Fitting a nanobody to the repressor YvoA

The surface of YvoA, an HTH-type transcriptional repressor from Alphaproteobacteria, poses a problem of mixed chemistry. Greasy side chains lie among charged ones and exposed backbone, so a binder must cover the former without stranding polar groups away from water. All structures and rankings here come from computation, and no statement about binding rests on an experiment.

Target sequence, possibly one domain of the protein: MDDGPNGSLPRYRALANSIARQIEDGALSPGIALPPERALAEQHGVSRVTVRKAMEQLSSRGLIEQRRGAGTFVARRVMQPLSVLTSFSEDVAARGMVAESRLIQSGVGRASPEEVIGLALAPGHPVTRITRLRSADGQPLALEAATVLNEALPDPEQITGSLYAALEARGMRPVRAVQRLTAIAIDAYAANLLDVQAGSPALLITRIGYTAEDRAVEFTRSTFRGDRWDFVTELT

Starting nanobody: QVQLQESGGGLVQAGGSLRLSCAASGSISRYSVWTWYRQAPGKQREWVATMGSKGNIKYASSVEGRFTLSRDNAKNTVYLQMNSLKPEDTAVYYCNLYDLFDYYWGQGTQVTVSS

Co-folded model of the target and the binder:
Amino acid sequence: MDDGPNGSLPRYRALANSIARQIEDGALSPGIALPPERALAEQHGVSRVTVRKAMEQLSSRGLIEQRRGAGTFVARRVMQPLSVLTSFSEDVAARGMVAESRLIQSGVGRASPEEVIGLALAPGHPVTRITRLRSADGQPLALEAATVLNEALPDPEQITGSLYAALEARGMRPVRAVQRLTAIAIDAYAANLLDVQAGSPALLITRIGYTAEDRAVEFTRSTFRGDRWDFVTELT
Amino acid sequence: QVQLQESGGGLVQAGGSLRLSCAASGSISRYSVWTWYRQAPGKQREWVATMGSKGNIKYASSVEGRFTLSRDNAKNTVYLQMNSLKPEDTAVYYCNLYDLFDYYWGQGTQVTVSS
């Protein structure tokens, strides 16, 4: 088979690892086109079959994507600026991607102990919950479990787009938030929905959103794929 | 690190009043939420009152109209004024502060209401 010059790796794996390292260290930027397969074969002294195998491996790892008729590109990561309070849909749109959501679960319930404290409610106070699978350009990115004051979203099944847009329609859009970011390993349930292996790295984002009147209206826990979602902030 | 100091507990006759205090040391954000809980012997800890970051207050139905929660921002202190006390109010009262996703607890202060 296609063993590489090192004798211990197939040549397609050596090629894939070389390209992956260039992506990881930033030498190949997200969104940039890779050379055509013929050019890669020439550049690396391998067959076109070997290049195709390497590209298949990189694609299965989420590091590249093919666009029919346009070529092969380094996969674009979705970056969320921490200095501005925006919705998922706004962040995805700012990156030139199409935001999509699938409703997993919704309803009205009684506030849990965590929600009670985070939203400063009485125990058992009614809240509205929405769990959505959030995607960009057809790729699942995050499992979002949002809890809002019941009065801010009495009928959760009527959300057609952004949660923040729905809250704004009732005069309760968050304008400030605090967030905690925590590294986690994805459990089996979330992994299945996010199309990753259980145990894959993720960022757990816990957010409390506040209105202009400093009223806590949103308590959201979101699990983001660590391989496709970055958070960037400028420190001054 | 935030530390909480409760005070103001004691023995009082039914119908009497007490004022509990909970003072925080250290830095507290504008998003802090203060809660009083109480626990009577042999019972589960129960919620008494909560003050949100804007000063919005909620009370358990068993104490509403009798207890008043207030705040002194300059001293990072909340007060629980307890009036018209009943023997059923006898408990250890615990102060909780939730700030920036962390919980802080006081050691508790005993309130005993004799009949």

Numbering runs sequentially along each chain and follows no antibody scheme. Each mutant is made from the best design so far, the baseline, and compared with it. The first baseline is the starting nanobody, which cannot be placed reliably on the target.

Q: How does the nanobody fare with Y98->V in CDR3?

A: It ranks lower. A large aromatic side chain becomes a short, branched one, but neither version has a trustworthy pose, so contacts cannot explain the drop. The baseline stands.

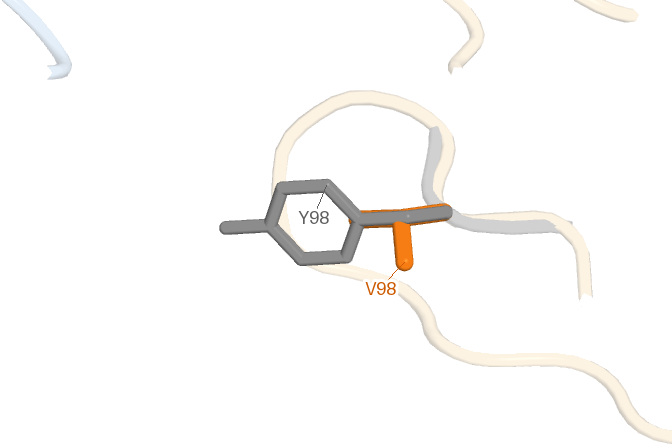
Y98->V, with the old binder laid onto the new pose, the old side chain gray and the new one orange; target residues, blue in these close-ups, are too distant to be drawn. Only one of the repeated predictions is pictured each time, with dashes for its possible hydrogen bonds; only those that persist from model to model count as bonds in the text.

Q: What does K58->Y do in CDR2?

A: This mutant ranks far higher and becomes the baseline. The model now settles on a pose, with the new tyrosine against the target's L121, A122 and H125. A broad ring plausibly covers this loop better than a flexible, charged lysine can.

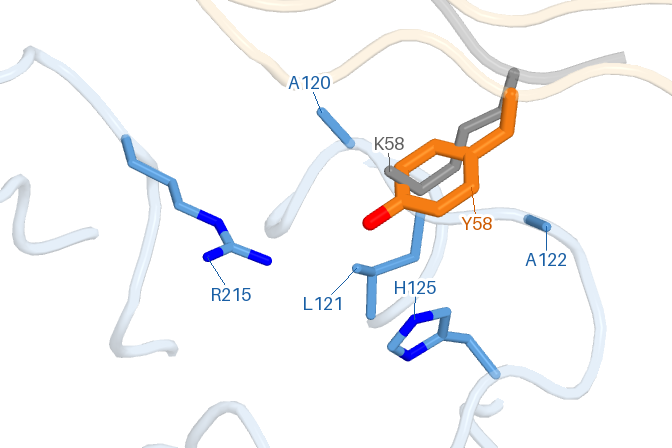
K58->Y beside the target's A120, L121, A122, H125 and R215.

Q: What follows from Y31->A in CDR1?

A: The design ranks far lower, and the edit is dropped. The tyrosine rests on the target's V178 and Y210, whereas with alanine the pose as a whole becomes uncertain. A methyl group is probably too short to reach these strand residues.

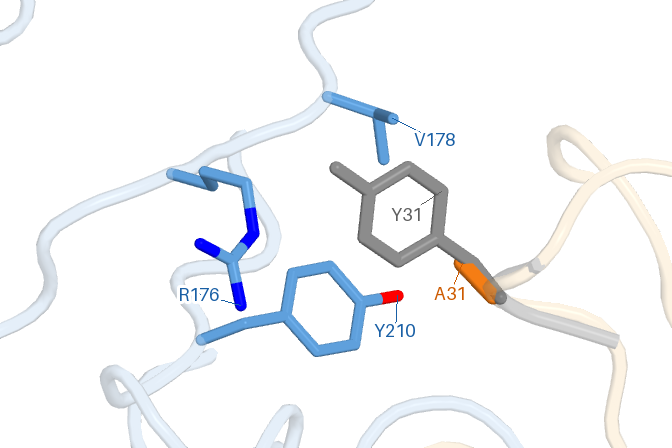
Y31->A laid onto the earlier design's pose, with the target's R176, V178 and Y210.

Q: Where does Y98->F, in CDR3, leave the design?

A: It ranks higher, and F98 is carried forward. Both rings touch the target's I117 and I208, so the partners are unchanged. Removing the hydroxyl may spare the cost of burying a polar group between isoleucines, while preserving the bulk that valine lacks.

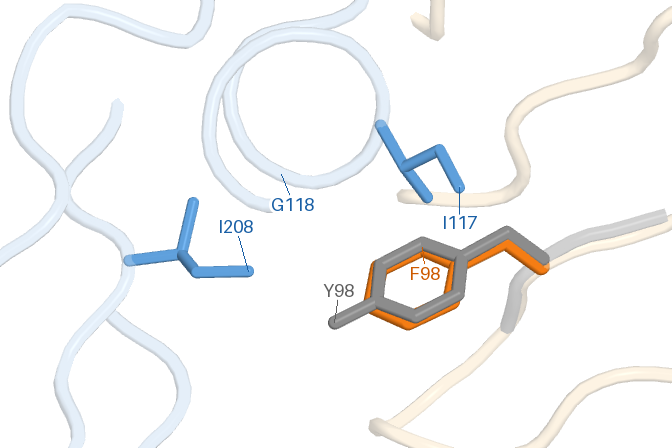
Y98->F with the target's I117, G118 and I208.

Q: What is the effect of S53->R in CDR2?

A: The mutant ranks far lower, so serine stays. Serine forms a hydrogen bond to the backbone of the target's D214, while arginine only leans on that residue, forming no salt bridge despite the opposite charges. The binder's Y58 also loses a hydrogen bond to the target's R215, suggesting that the longer side chain unsettles CDR2.

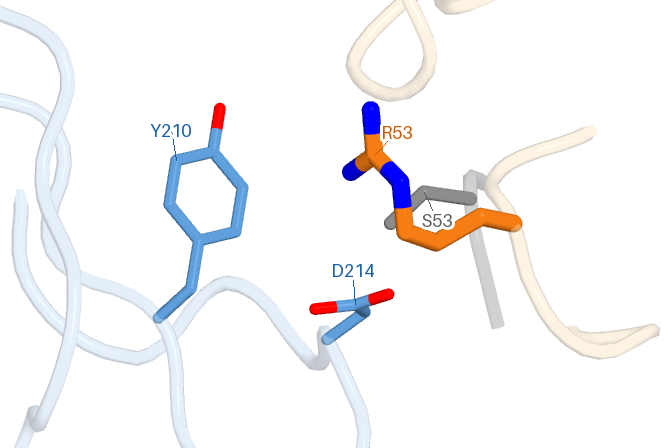
S53->R near the target's Y210 and D214.

Q: And K54->A, next door in CDR2?

A: It ranks far higher, giving a new baseline. Lysine lies against the target's E213 without a salt bridge, and alanine instead meets the target's R215. A small, neutral side chain may let the loops sit closer, and it removes a positive charge from the arginine's neighbourhood.

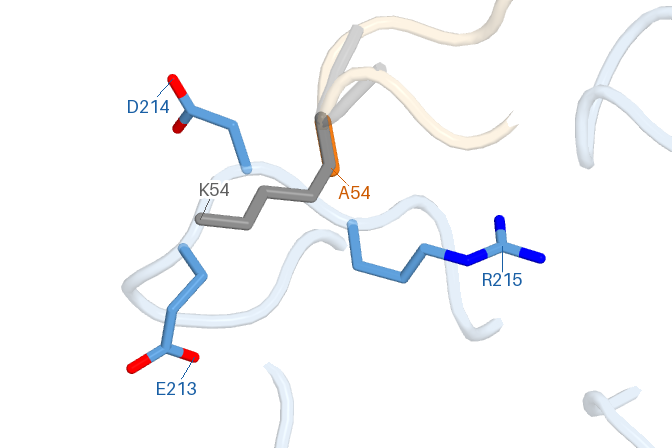
K54->A, with the old binder laid onto the new pose, beside the target's E213, D214 and R215.

Q: How does F98->R in CDR3 compare?

A: Far lower is where it ranks, and phenylalanine is retained. Arginine gains a hydrogen bond to the backbone of the target's I117 but gives up the ring's nonpolar contact with I117 and I208. The binder's T50 also parts from the target's A120. The new bond seems poor compensation for putting a charge on a greasy patch.

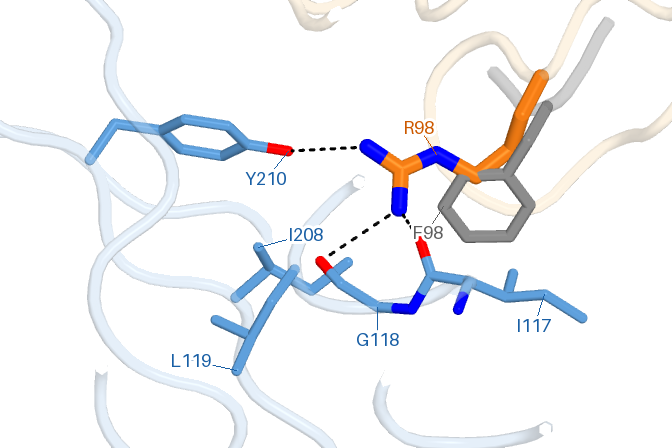
F98->R with the target's I117, G118, L119, I208 and Y210.

Q: What happens with Y103->G in CDR3?

A: The ranking holds about level, and the baseline keeps its tyrosine. That ring touches the target's I117, while glycine makes no lasting contact. The interaction appears dispensable, perhaps because the binder's F98 already covers the same isoleucine.

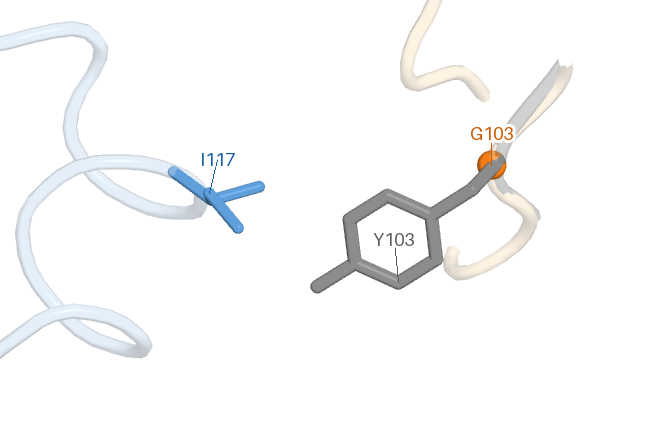
Y103->G beside the target's I117.

Q: What comes of A54->L in CDR2?

A: This one ranks far lower and is set aside. Leucine meets the target's R215 just as alanine does, so the contacts alone do not account for the fall. Crowding is a reasonable guess, since leucine adds bulk without adding a partner.

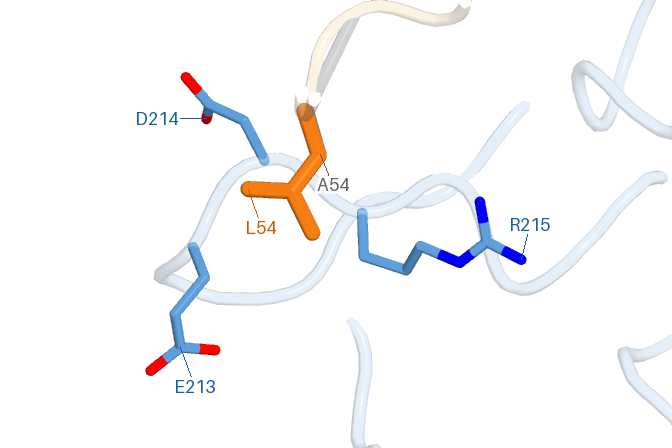
A54->L, with the old binder laid onto the new pose, near the target's E213, D214 and R215.

Q: What about A54->I at the same position?

A: It ranks lower, though by less than leucine, and A54 remains. Isoleucine touches the target's D214 as well as R215, but the extra contact sets a greasy group against an acidic residue. With lysine, leucine and isoleucine all trailing alanine, small size is the likeliest preference here.

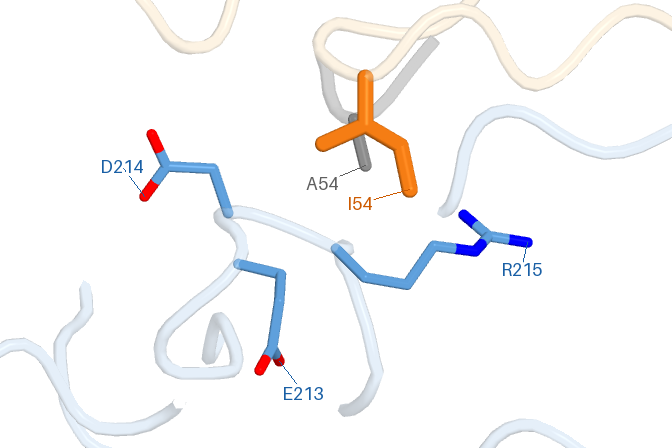
A54->I with the target's E213, D214 and R215.

Q: How does the design respond to V33->G in CDR1?

A: It ranks far lower, so valine is kept. Valine sits against the target's A120, a contact that glycine cannot maintain. The binder's Y31 and F98 pick up contacts with the target's R176 and G118, respectively, but its F101 loses a backbone hydrogen bond to the target's R180. Valine may therefore both fill space and hold the neighbouring loops in position.

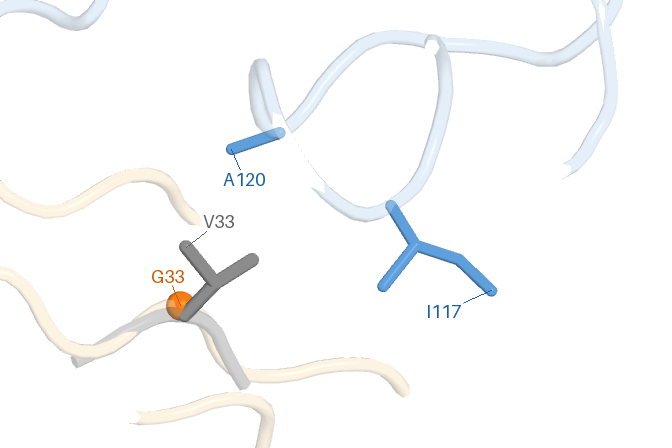
V33->G near the target's I117 and A120.

Q: What does Y31->R bring to CDR1?

A: The mutant ranks lower and is not adopted. In the current baseline, tyrosine hydrogen-bonds to the target's R176 and lies on V178 and Y210. Arginine keeps the Y210 contact and gains a salt bridge to the target's D214, but it loses V178 and presses against R176 without the hydrogen bond. Repulsion between the arginines probably helps outweigh the salt bridge.

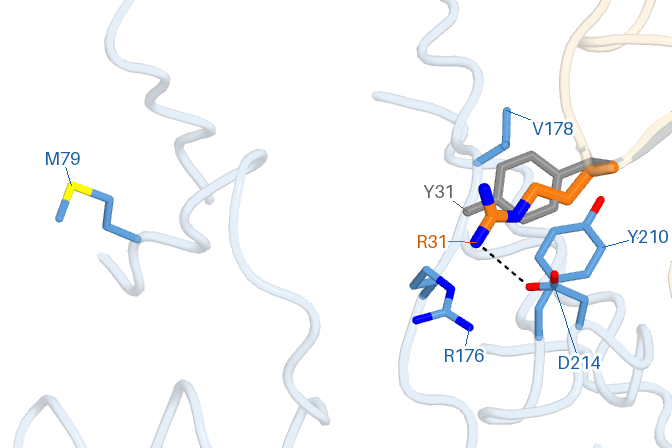
Y31->R among the target's M79, R176, V178, Y210 and D214.

Q: How does Y31->N do in that spot?

A: It ranks about the same, leaving the baseline unchanged. Asparagine loses the target's V178 but preserves the hydrogen bond to R176 and the contact with Y210, while the binder's R30 comes to rest against R176. Alongside the alanine and arginine results, this suggests that a neutral side chain able to reach and hydrogen-bond matters more than a ring.

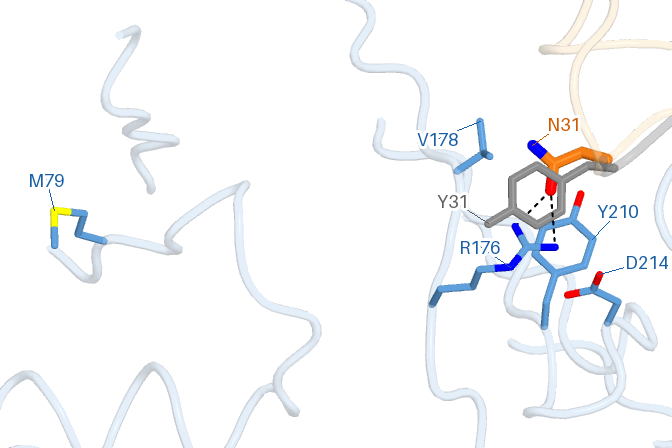
Y31->N among the target's M79, R176, V178, Y210 and D214.

Q: What is the result of F101->E in CDR3?

A: The design ranks far lower, and F101 stays. Phenylalanine lies across the target's V178, Q179, R180, T206 and I208, and its backbone hydrogen-bonds to R180. With glutamate, no dependable pose remains. Even with an arginine nearby, a carboxylate seems unable to replace a ring spread over these strands.

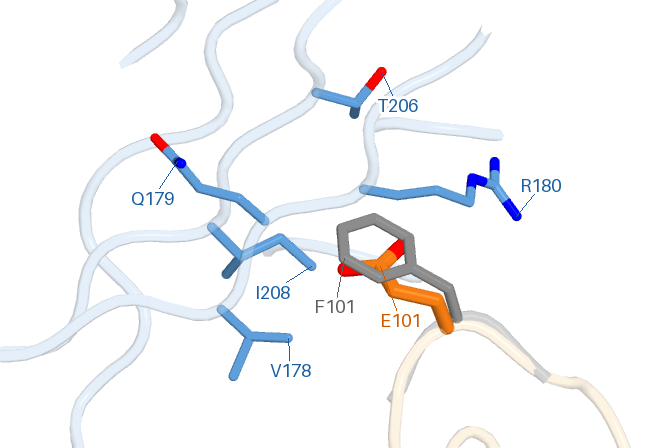
F101->E laid onto the earlier design's pose, with the target's V178, Q179, R180, T206 and I208.

Q: How does L100->R in CDR3 turn out?

A: Its rank is essentially unchanged, and leucine is retained. Both side chains touch the target's V178. Arginine may supply that contact with its hydrocarbon stem while its charge stays in water.

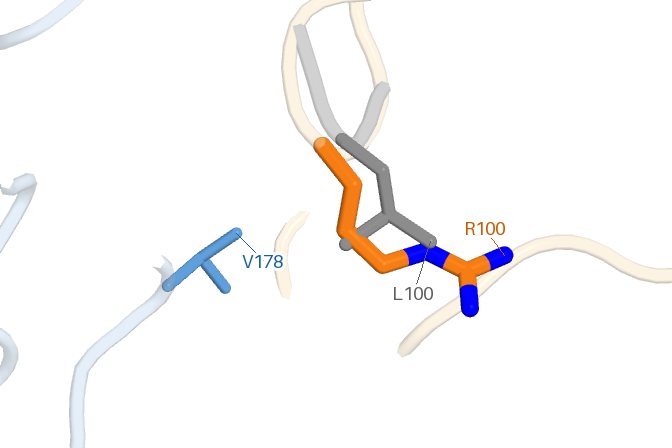
L100->R beside the target's V178.

The best design overall carries K54->A/K58->Y/Y98->F. It ranks far higher than the start, and its interface is predicted with confidence.

Final nanobody: QVQLQESGGGLVQAGGSLRLSCAASGSISRYSVWTWYRQAPGKQREWVATMGSAGNIYYASSVEGRFTLSRDNAKNTVYLQMNSLKPEDTAVYYCNLFDLFDYYWGQGTQVTVSS

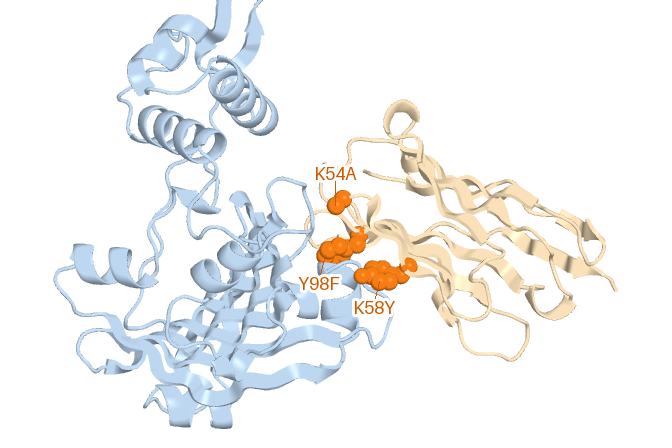
The final complex, with the target pale blue, the binder pale orange and the side chains that differ from the start shown as orange spheres.

For this target, the predictions favor nonpolar rings at binder positions 98, against the target's I117 and I208, and 101, across its strands. Along the target's A120 to H125 loop, they favor the binder's Y58 and V33. Facing the target's D214 and R215, small side chains are preferred: a hydrogen-bonding serine at binder position 53 and alanine at 54. Binder position 31 suits a neutral hydrogen-bonding residue, tyrosine or asparagine, that reaches the target's R176 and Y210.

Binder positions 100 and 103 tolerate the edits tried. Elsewhere in the binder, the predictions argue against charge at 98 or 101, bulk at 53 or 54, arginine or alanine at 31, and glycine at 33.